# Shaping a minibinder for molybdenum cofactor guanylyltransferase

The target is molybdenum cofactor guanylyltransferase from Zetaproteobacteria. Its site is a patch of strands bordered by loops and helices, and the binder is a 63-residue miniprotein that lays two helices against it.

Target sequence: MIHDCTAVILAGGESKRMGQDKASILFQGQTLLQHSIKQLRPCFENVSVSVRKQRSDTDLRQILDNSENRAPMLGIAAALQAVHTDWIFVVGVDMPFVAHKLLKNMASKRENHDAVAVYSGGFMQPLCCFYRQTCWSKMQQSIQAERRSLKHLLKALNTHIISEHEARLYDPKLQSFVSLNTPTDLKTWSKT

Starting binder: MTKKEKEKAKKELAKVRNETMKALGEVQNALEEAGNEKGARAIRKLMYAAIDGFAEVWEEIKK

Computed backbone of the complex, before any changes:
């Protein structure tokens, strides 16, 4: 159990290409939201979902992000304001394969940092990432300056950086960073 | 660049990128374990500079 941390599922994104809400997309007979909840509950006492509008398909605490902008930073800032834990773990609803060993290793790096992030695939991964309450003021400053890039924010924070090599020690396939965005993705990963 | 040259360059860049970030990450971890937060912050500045440089080279290869 990862202490003093709330898991926050970002369910406010939608796939305009598929004309449907991402959280409701079916994978192996369950919604992506159901998969995300199932993967997180073993590691977190508190799991919440960030939403654009109130949902009827979950009993999780819902954190409303009704901003005009669809940037994930706005949902994360709202979550930091809403929860009582010093940290949140943020994951997109379309990333249902977070490796628990990697998650625990990331959590162990928290200490006095503002964030813990993995560098993988040529960039920092901001949507499978730990953010501390200390991030909130810098997020607000970035939002007011119309800079909503989480990758830019992580540079300005005291972020512990986990290399791809270290991540592979706990997640050899780097499955934690797989996003299910297309029917091809759903088919590919249904066979693992 | 030809398609074959681009693929070779991308492969070598990804290898060097992974090796570099591994080495810098090990220094970060060692400095943090020793309680040297100023050193750890300095190494993270180097890591971010490397991340930016690798992204720029990647974009040049794609052209």
């Amino acid at each position: 159990m990862i202490h003093d941390c709330t898991a926050v599922i970002l369910a406010g994104g939608e796939s305009k290409r598929m004309g449907q809400d991402k959280a409701s997309i079916l994978f192996q007979g369950q919604t992506l939201l159901q998969h995300s909840i199932k993967q997180l509950r073993p590691c977190f006492e508190n799991v919440s979902v960030s939403v654009r509008k109130q949902r009827s398909d979950t009993d999780l605490r819902q954190i409303l992000d009704n901003s005009e902008n669809r940037a994930p930073m706005l949902g994360i800032a709202a979550a930091l304001q809403a929860v009582h834990t010093d940290w949140i773990f943020v994951v997109g609803v379309d990333m249902p394969f977070v490796a628990h060993k990697l998650l625990k290793n990331m959590a162990s790096k928290r200490e006095n940092h503002d964030a813990v992030a993995v560098y993988s695939g040529g960039f920092m991964q901001p949507l499978c990432c730990f953010y501390r309450q200390t991030c909130w003021s810098k997020m607000q400053q970035s939002i007011q300056a119309e800079r909503r890039s989480l990758k830019h924010l992580l540079k300005a924070l005291n972020t512990h950086i986990i290399s791809e090599h270290e991540a592979r020690l706990y997640d050899p396939k780097l499955q934690s960073f797989v996003s299910l965005n297309t029917p091809t993705d759903l088919k590919t990963w249904s066979k693992t | 660049m030809t398609k074959k040259e681009k693929e070779k360059a991308k492969k070598e860049l990804a290898k060097v990128r992974n090796e570099t970030m591994k080495a810098l990450g090990e220094v970060q971890n060692a400095l943090e374990e020793a309680g040297n937060e100023k050193g750890a912050r300095a190494i993270r500045k180097l890591m971010y500079a490397a991340i930016d440089g690798f992204a720029e080279v990647w974009e040049e290869i794609k052209k």

Every structure and every effect on binding described here is computed, and none is measured. Each variant is made from the working design, meaning the best so far, and is compared with it.

## Along the target's strands

Is the E32K variant predicted to bind the target more strongly? No, it appears to bind far more weakly, and it is set aside. On binder helix 1, E32 hydrogen-bonds to the target's H113 and H160. With lysine there, the binder has no reliable placement. A long side chain that cannot accept hydrogen bonds may be a poor partner for these histidines.

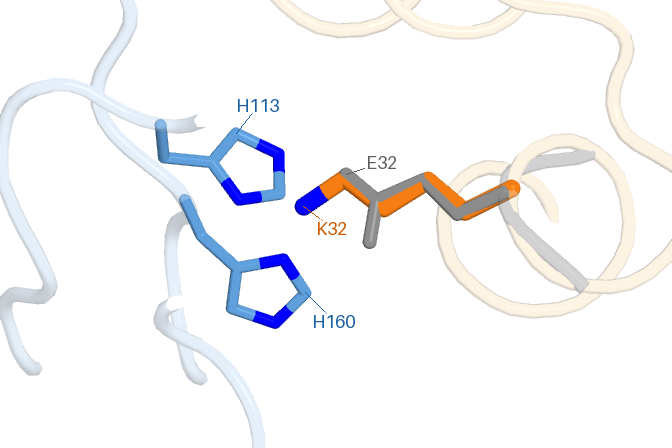
E32K laid onto the earlier pose near target H113 and H160, with the old side chain gray, the new one orange and target residues blue. Each close-up shows one of several predicted models, with close polar atoms joined by dashes; the text follows the consensus of the predictions, so the two can differ.

What is R17F expected to do to target engagement? It probably weakens it greatly, so arginine stays. R17, on helix 1, rests against the target's Y119 and G122, whereas the variant finds no convincing position. A rigid ring may be unable to follow this surface as arginine's flexible chain does.

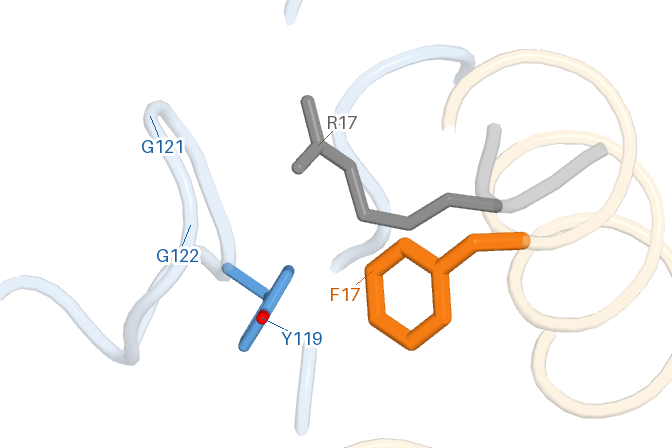
R17F beside target Y119, G121 and G122.

Is R44Y a predicted improvement over the working design? No, it is a step backward and is dropped. From helix 2, R44 hydrogen-bonds to the target's N158 and the backbone of T159. The variant's placement is uncertain, but a bulky ring plausibly has trouble presenting a polar group to that backbone.

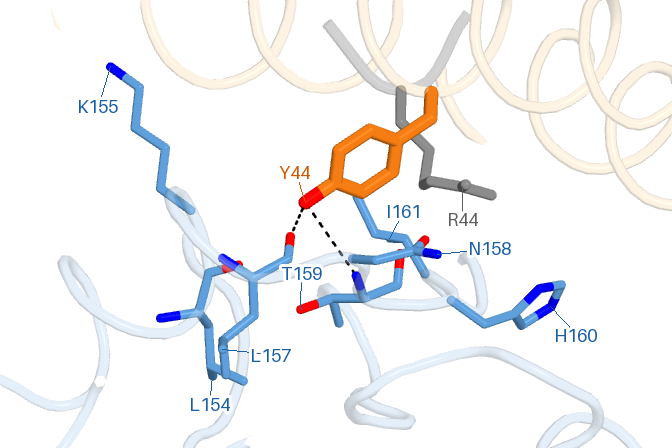
R44Y with target N158, T159 and neighbouring residues.

Is Q28M predicted to strengthen binding? No, binding appears much weaker, and glutamine is retained. Q28 on helix 1 lies against the target's H160 and hydrogen-bonds both to it and to the backbone of I161. Methionine has similar reach but lacks the amide, and the variant cannot be placed with confidence, which suggests that those bonds help position the helix.

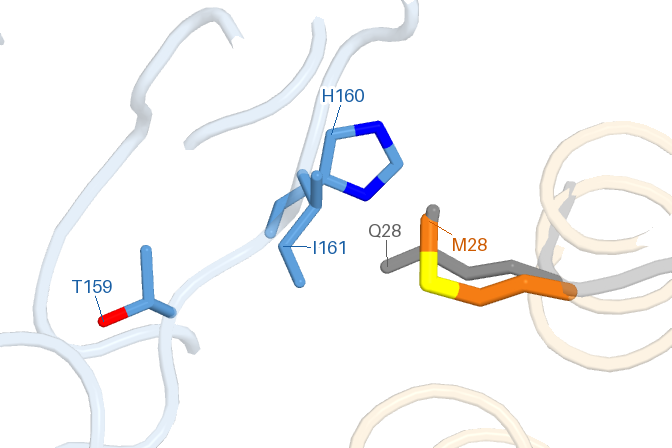
Q28M laid onto the earlier pose beside target T159, H160 and I161.

How should R44E affect modelled engagement? Engagement is probably far weaker, so the substitution is discarded. No dependable arrangement replaces the bonds from binder R44 to the target's N158 and T159. Glutamate cannot donate hydrogen bonds as arginine does, a likely handicap if the partners here are carbonyl oxygens.

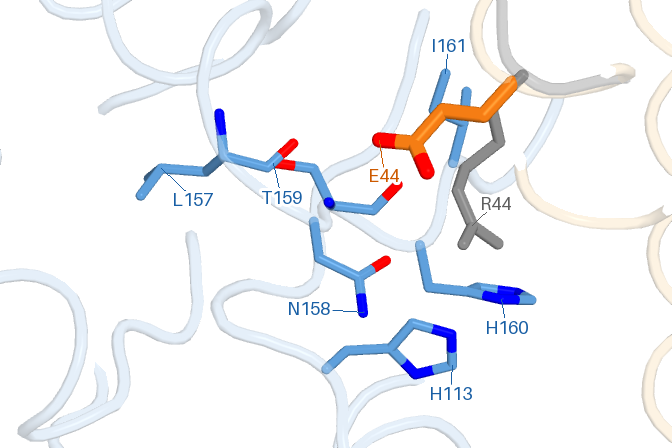
R44E laid onto the earlier pose near target H113, N158 and T159.

## The rim and the centre

Does E37K improve on the working design in the prediction? Yes, it is an improvement, and K37 is carried forward. This helix 2 position sits at the rim, where glutamate grazes the target's N158 and lysine instead brushes N112. Such light contacts do not explain the gain, although the reversal of charge may contribute.

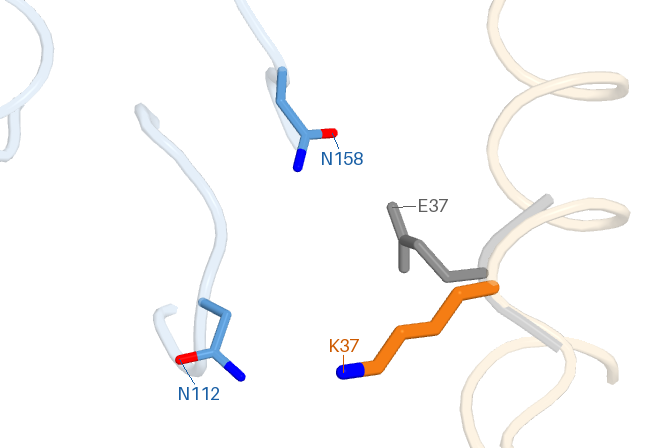
E37K with target N112 and N158.

Is the M47W variant predicted to bind more tightly? No, it appears to bind far more weakly, and methionine remains. M47 on helix 2 sits against the target's I161, while the tryptophan variant has no well-defined binding mode. Both side chains are hydrophobic, so the likely difficulty is fitting a broad, stiff ring into room that suits a slender chain.

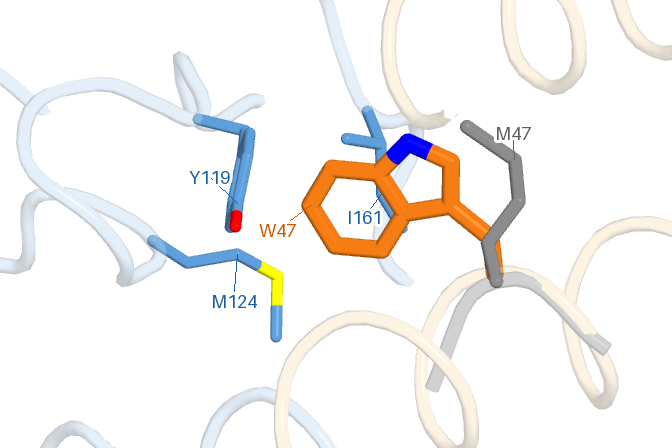
M47W laid onto the earlier pose among target Y119, M124 and I161.

What consequence is predicted for N18F? Engagement is probably much weaker, and the variant is left behind. N18 on helix 1 hydrogen-bonds to the target's E164, which phenylalanine cannot do. The binder is modelled in a different pose, with F18 against the target's Q81 and W136. New hydrophobic contacts need not be a gain when they come at the expense of the original arrangement.

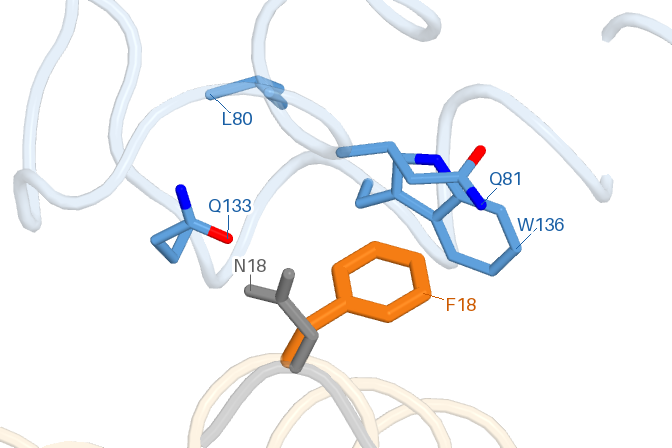
N18F near target Q81 and W136, with the old binder laid onto the new pose.

Is Y48Q a computed improvement over the working design? No, it is a large step backward and is not kept. Y48 on helix 2 nestles against the target's M124, K155 and I161 and hydrogen-bonds to the backbone of L157 and T159. Glutamine leaves the docking uncertain. It can still form hydrogen bonds, so the loss of nonpolar surface is the likelier cause.

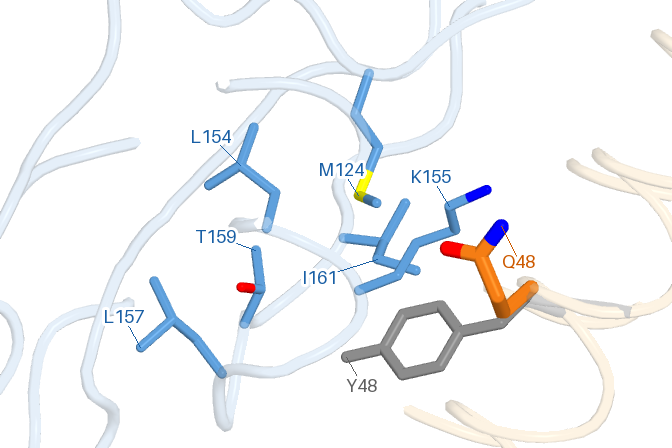
Y48Q laid onto the earlier pose near target M124, K155 and I161.

## Beside the target's histidines

Is the E32N variant predicted to bind more strongly? Yes, it appears to, and N32 joins K37 in the working design. Where glutamate hydrogen-bonds to the target's H113 and H160, the shorter, neutral asparagine keeps only the bond to H160.

Other contacts shift too. Binder N29 gains a hydrogen bond to target K109, and binder R17 and R44 settle against target Y119 and N158, respectively. Binder Y48 loses its contact with target M124 and its backbone bonds to L157 and T159. A compact polar residue may let the helices seat more favorably, and a negative charge here seems unnecessary.

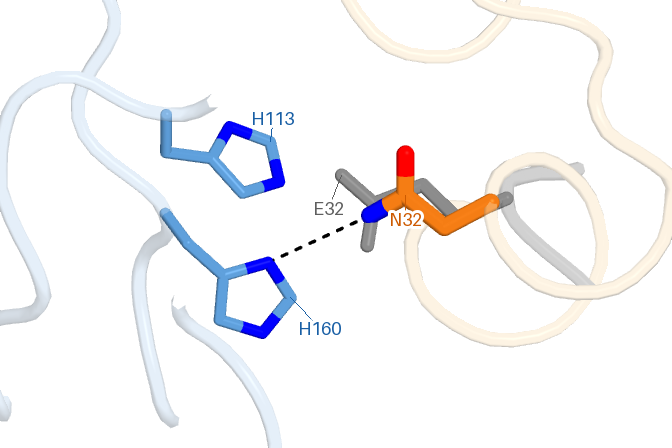
E32N beside target H113 and H160.

What is N32Y expected to do to engagement? It probably weakens it sharply, so asparagine stays. Tyrosine gives up the hydrogen bond to the target's H160 and leans on E111 and H113. Binder R44 gains a bond to target H113 but stops packing against N158. The bonds from binder N29 to target K109 and from binder Y48 to the target's K155 backbone also disappear. The ring seems too large to fit without disturbing both helices.

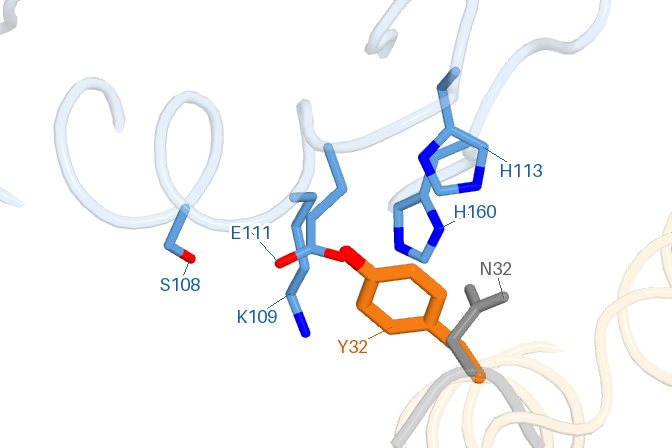
N32Y near target K109, E111, H113 and H160.

## The hydrophobic patch and its borders

Does I51E improve predicted binding? No, it is a major setback, and isoleucine is retained. I51 on helix 2 presses against the ring of the target's Y119, and no trustworthy pose emerges with glutamate. Moving a charge out of water and onto this largely nonpolar patch is probably costly.

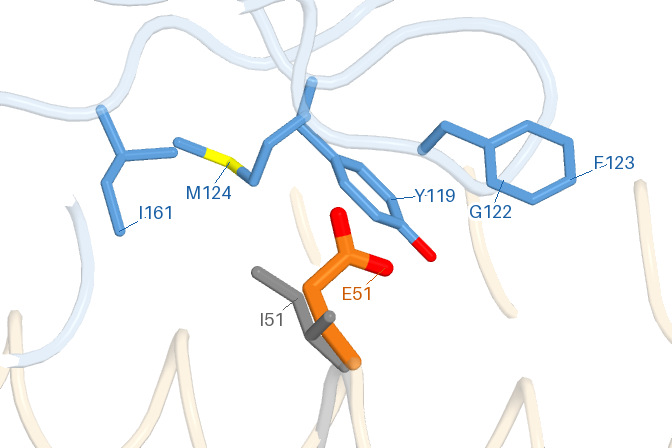
I51E laid onto the earlier pose near target Y119, M124 and I161.

Is N18D predicted to make binding stronger? No, binding appears weaker, and the substitution is dropped. Aspartate keeps roughly the shape of asparagine, but the hydrogen bond to the target's E164 gives way to a close approach between negative charges. Together with N18F, this suggests that the position needs a hydrogen-bond donor.

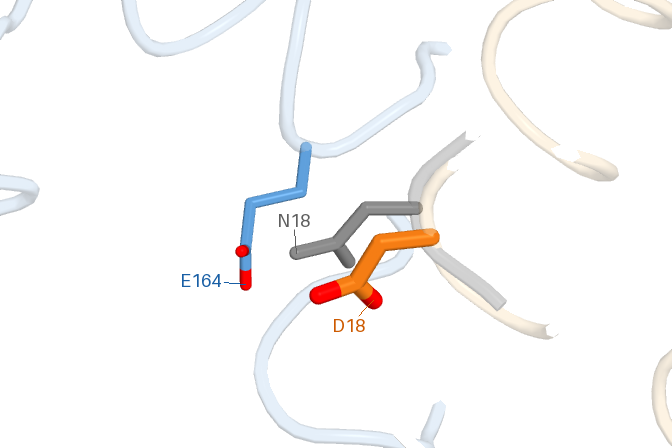
N18D next to target E164.

How should Y48M affect modelled engagement? There is probably no change, and the working design keeps tyrosine. Methionine preserves the packing against the target's K155 and I161 but lacks the bonds that Y48 now makes to the backbone of L154 and K155. Binder R17 also loses its packing with target Y119 and G122, and binder N18 its bond to target E164. The contacts do not explain why those losses are tolerated, but the contrast with glutamine points to hydrophobic packing as the main job of position 48.

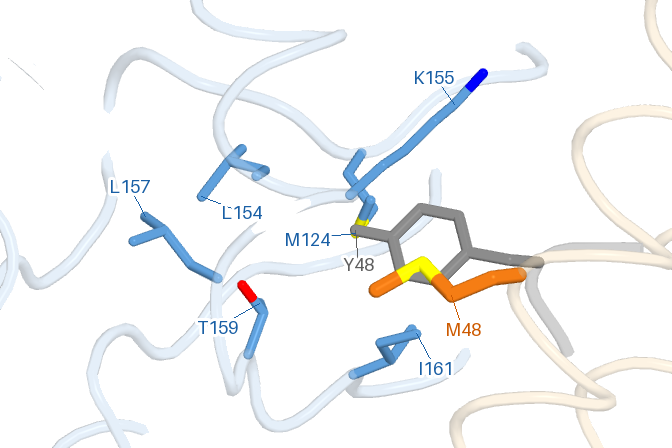
Y48M among target L154, K155 and I161.

Is R17S a predicted improvement over the working design? No, it is a step backward, so R17 remains. Arginine stretches across the target's Y119 and G122, while serine scarcely reaches Y119. Since phenylalanine also fares poorly, the position seems to favor length and flexibility, perhaps along with positive charge.

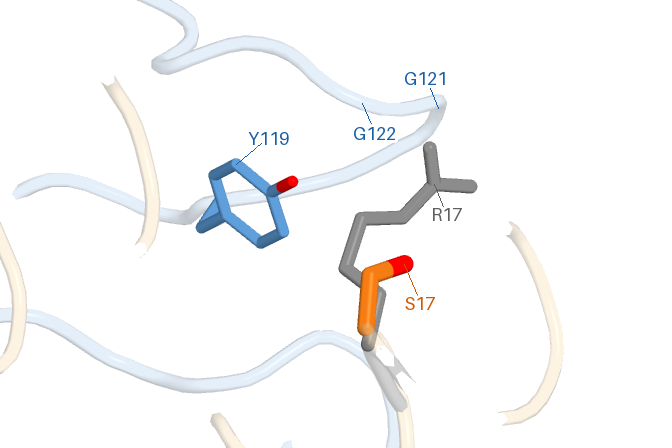
R17S beside target Y119, G121 and G122.

## The face of helix 2

Is the Y48W variant predicted to bind the target more strongly? Yes, it appears to, and W48 enters the working design. Tryptophan gives up tyrosine's bonds to the backbone of the target's L154 and K155. It keeps the packing against K155 and I161 and extends it to M124, K151 and L154, while binder D52 gains a salt bridge to target K151. The broader ring probably suits this surface because the lysines' hydrocarbon stems enlarge the nonpolar patch.

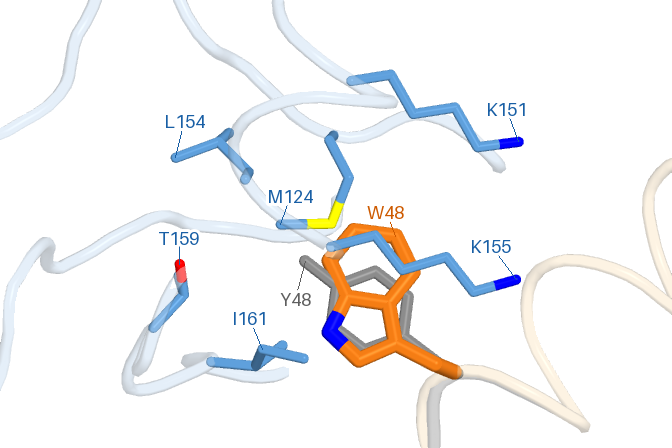
Y48W among target M124, K151, L154, K155 and I161.

What consequence is predicted for R44N? Engagement is probably unchanged, and arginine stays. Asparagine keeps the hydrogen bond to the target's T159 backbone but loses the bond to N158 and the packing against both residues. Binder R41 comes to rest on target N158, which may compensate. Set beside tyrosine and glutamate, this suggests that a well-placed donor for the backbone matters more than arginine itself.

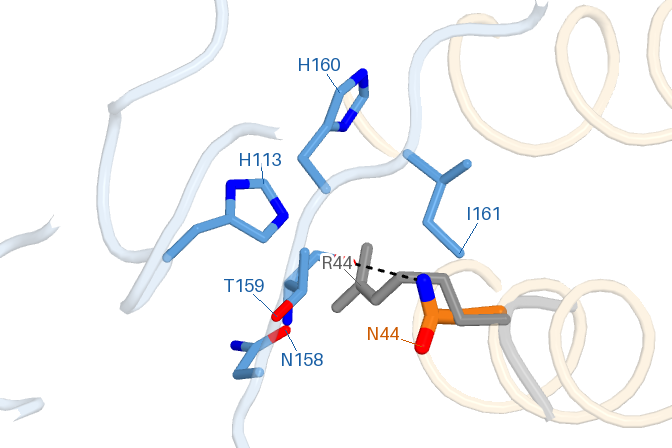
R44N near target N158, T159 and H160.

Is A55G a computed improvement over the working design? No, it is on par, and alanine is kept. A55 on helix 2 only skims the target's K151, and glycine makes no lasting contact. Glycine generally makes helices less stable, but no cost shows at this peripheral position.

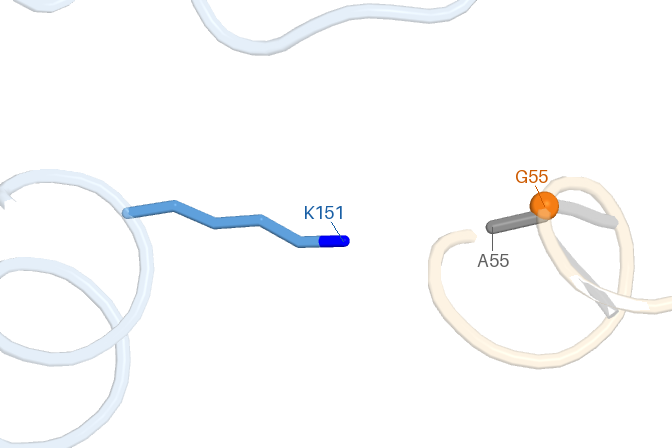
A55G beside target K151.

## What the target wants from a binder

The best design overall is E32N+E37K+Y48W, which is predicted to bind far better than the starting design and has a confidently modelled interface.

Final binder: MTKKEKEKAKKELAKVRNETMKALGEVQNALNEAGNKKGARAIRKLMWAAIDGFAEVWEEIKK

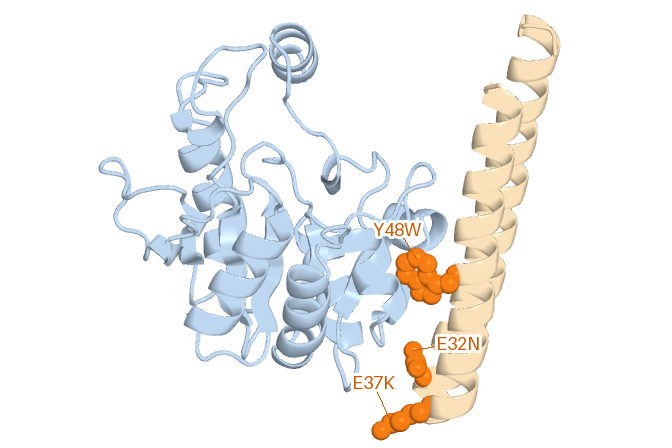
The final complex, with the target pale blue, the binder pale orange and side chains that differ from the start as orange spheres.

The predictions favor a hydrophobic centre with side chains sized to their places. Binder position 48 does best with a broad nonpolar ring over the target's M124, K151, L154, K155 and I161. Slender M47 suits target I161, while nonpolar I51 and long, flexible R17 cover target Y119.

Around that centre, they favor precise polar contacts: binder N18 to target E164, binder Q28 to target H160 and the I161 backbone, and a compact N32 to target H160. Arginine or asparagine at binder position 44 serves the target's T159 backbone, and lysine is preferred to glutamate at position 37. Binder M21, K22, N29 and D52 also meet the target, the last through salt bridges to K151 and K155, but no variant tests them directly.

The changes to avoid, according to the predictions, are aromatic rings at binder positions 17, 18, 32, 44 and 47, negative charge at 18, 44 and 51, lysine at 32, a very short side chain at 17, loss of the amide at 28, and loss of nonpolar surface at 48.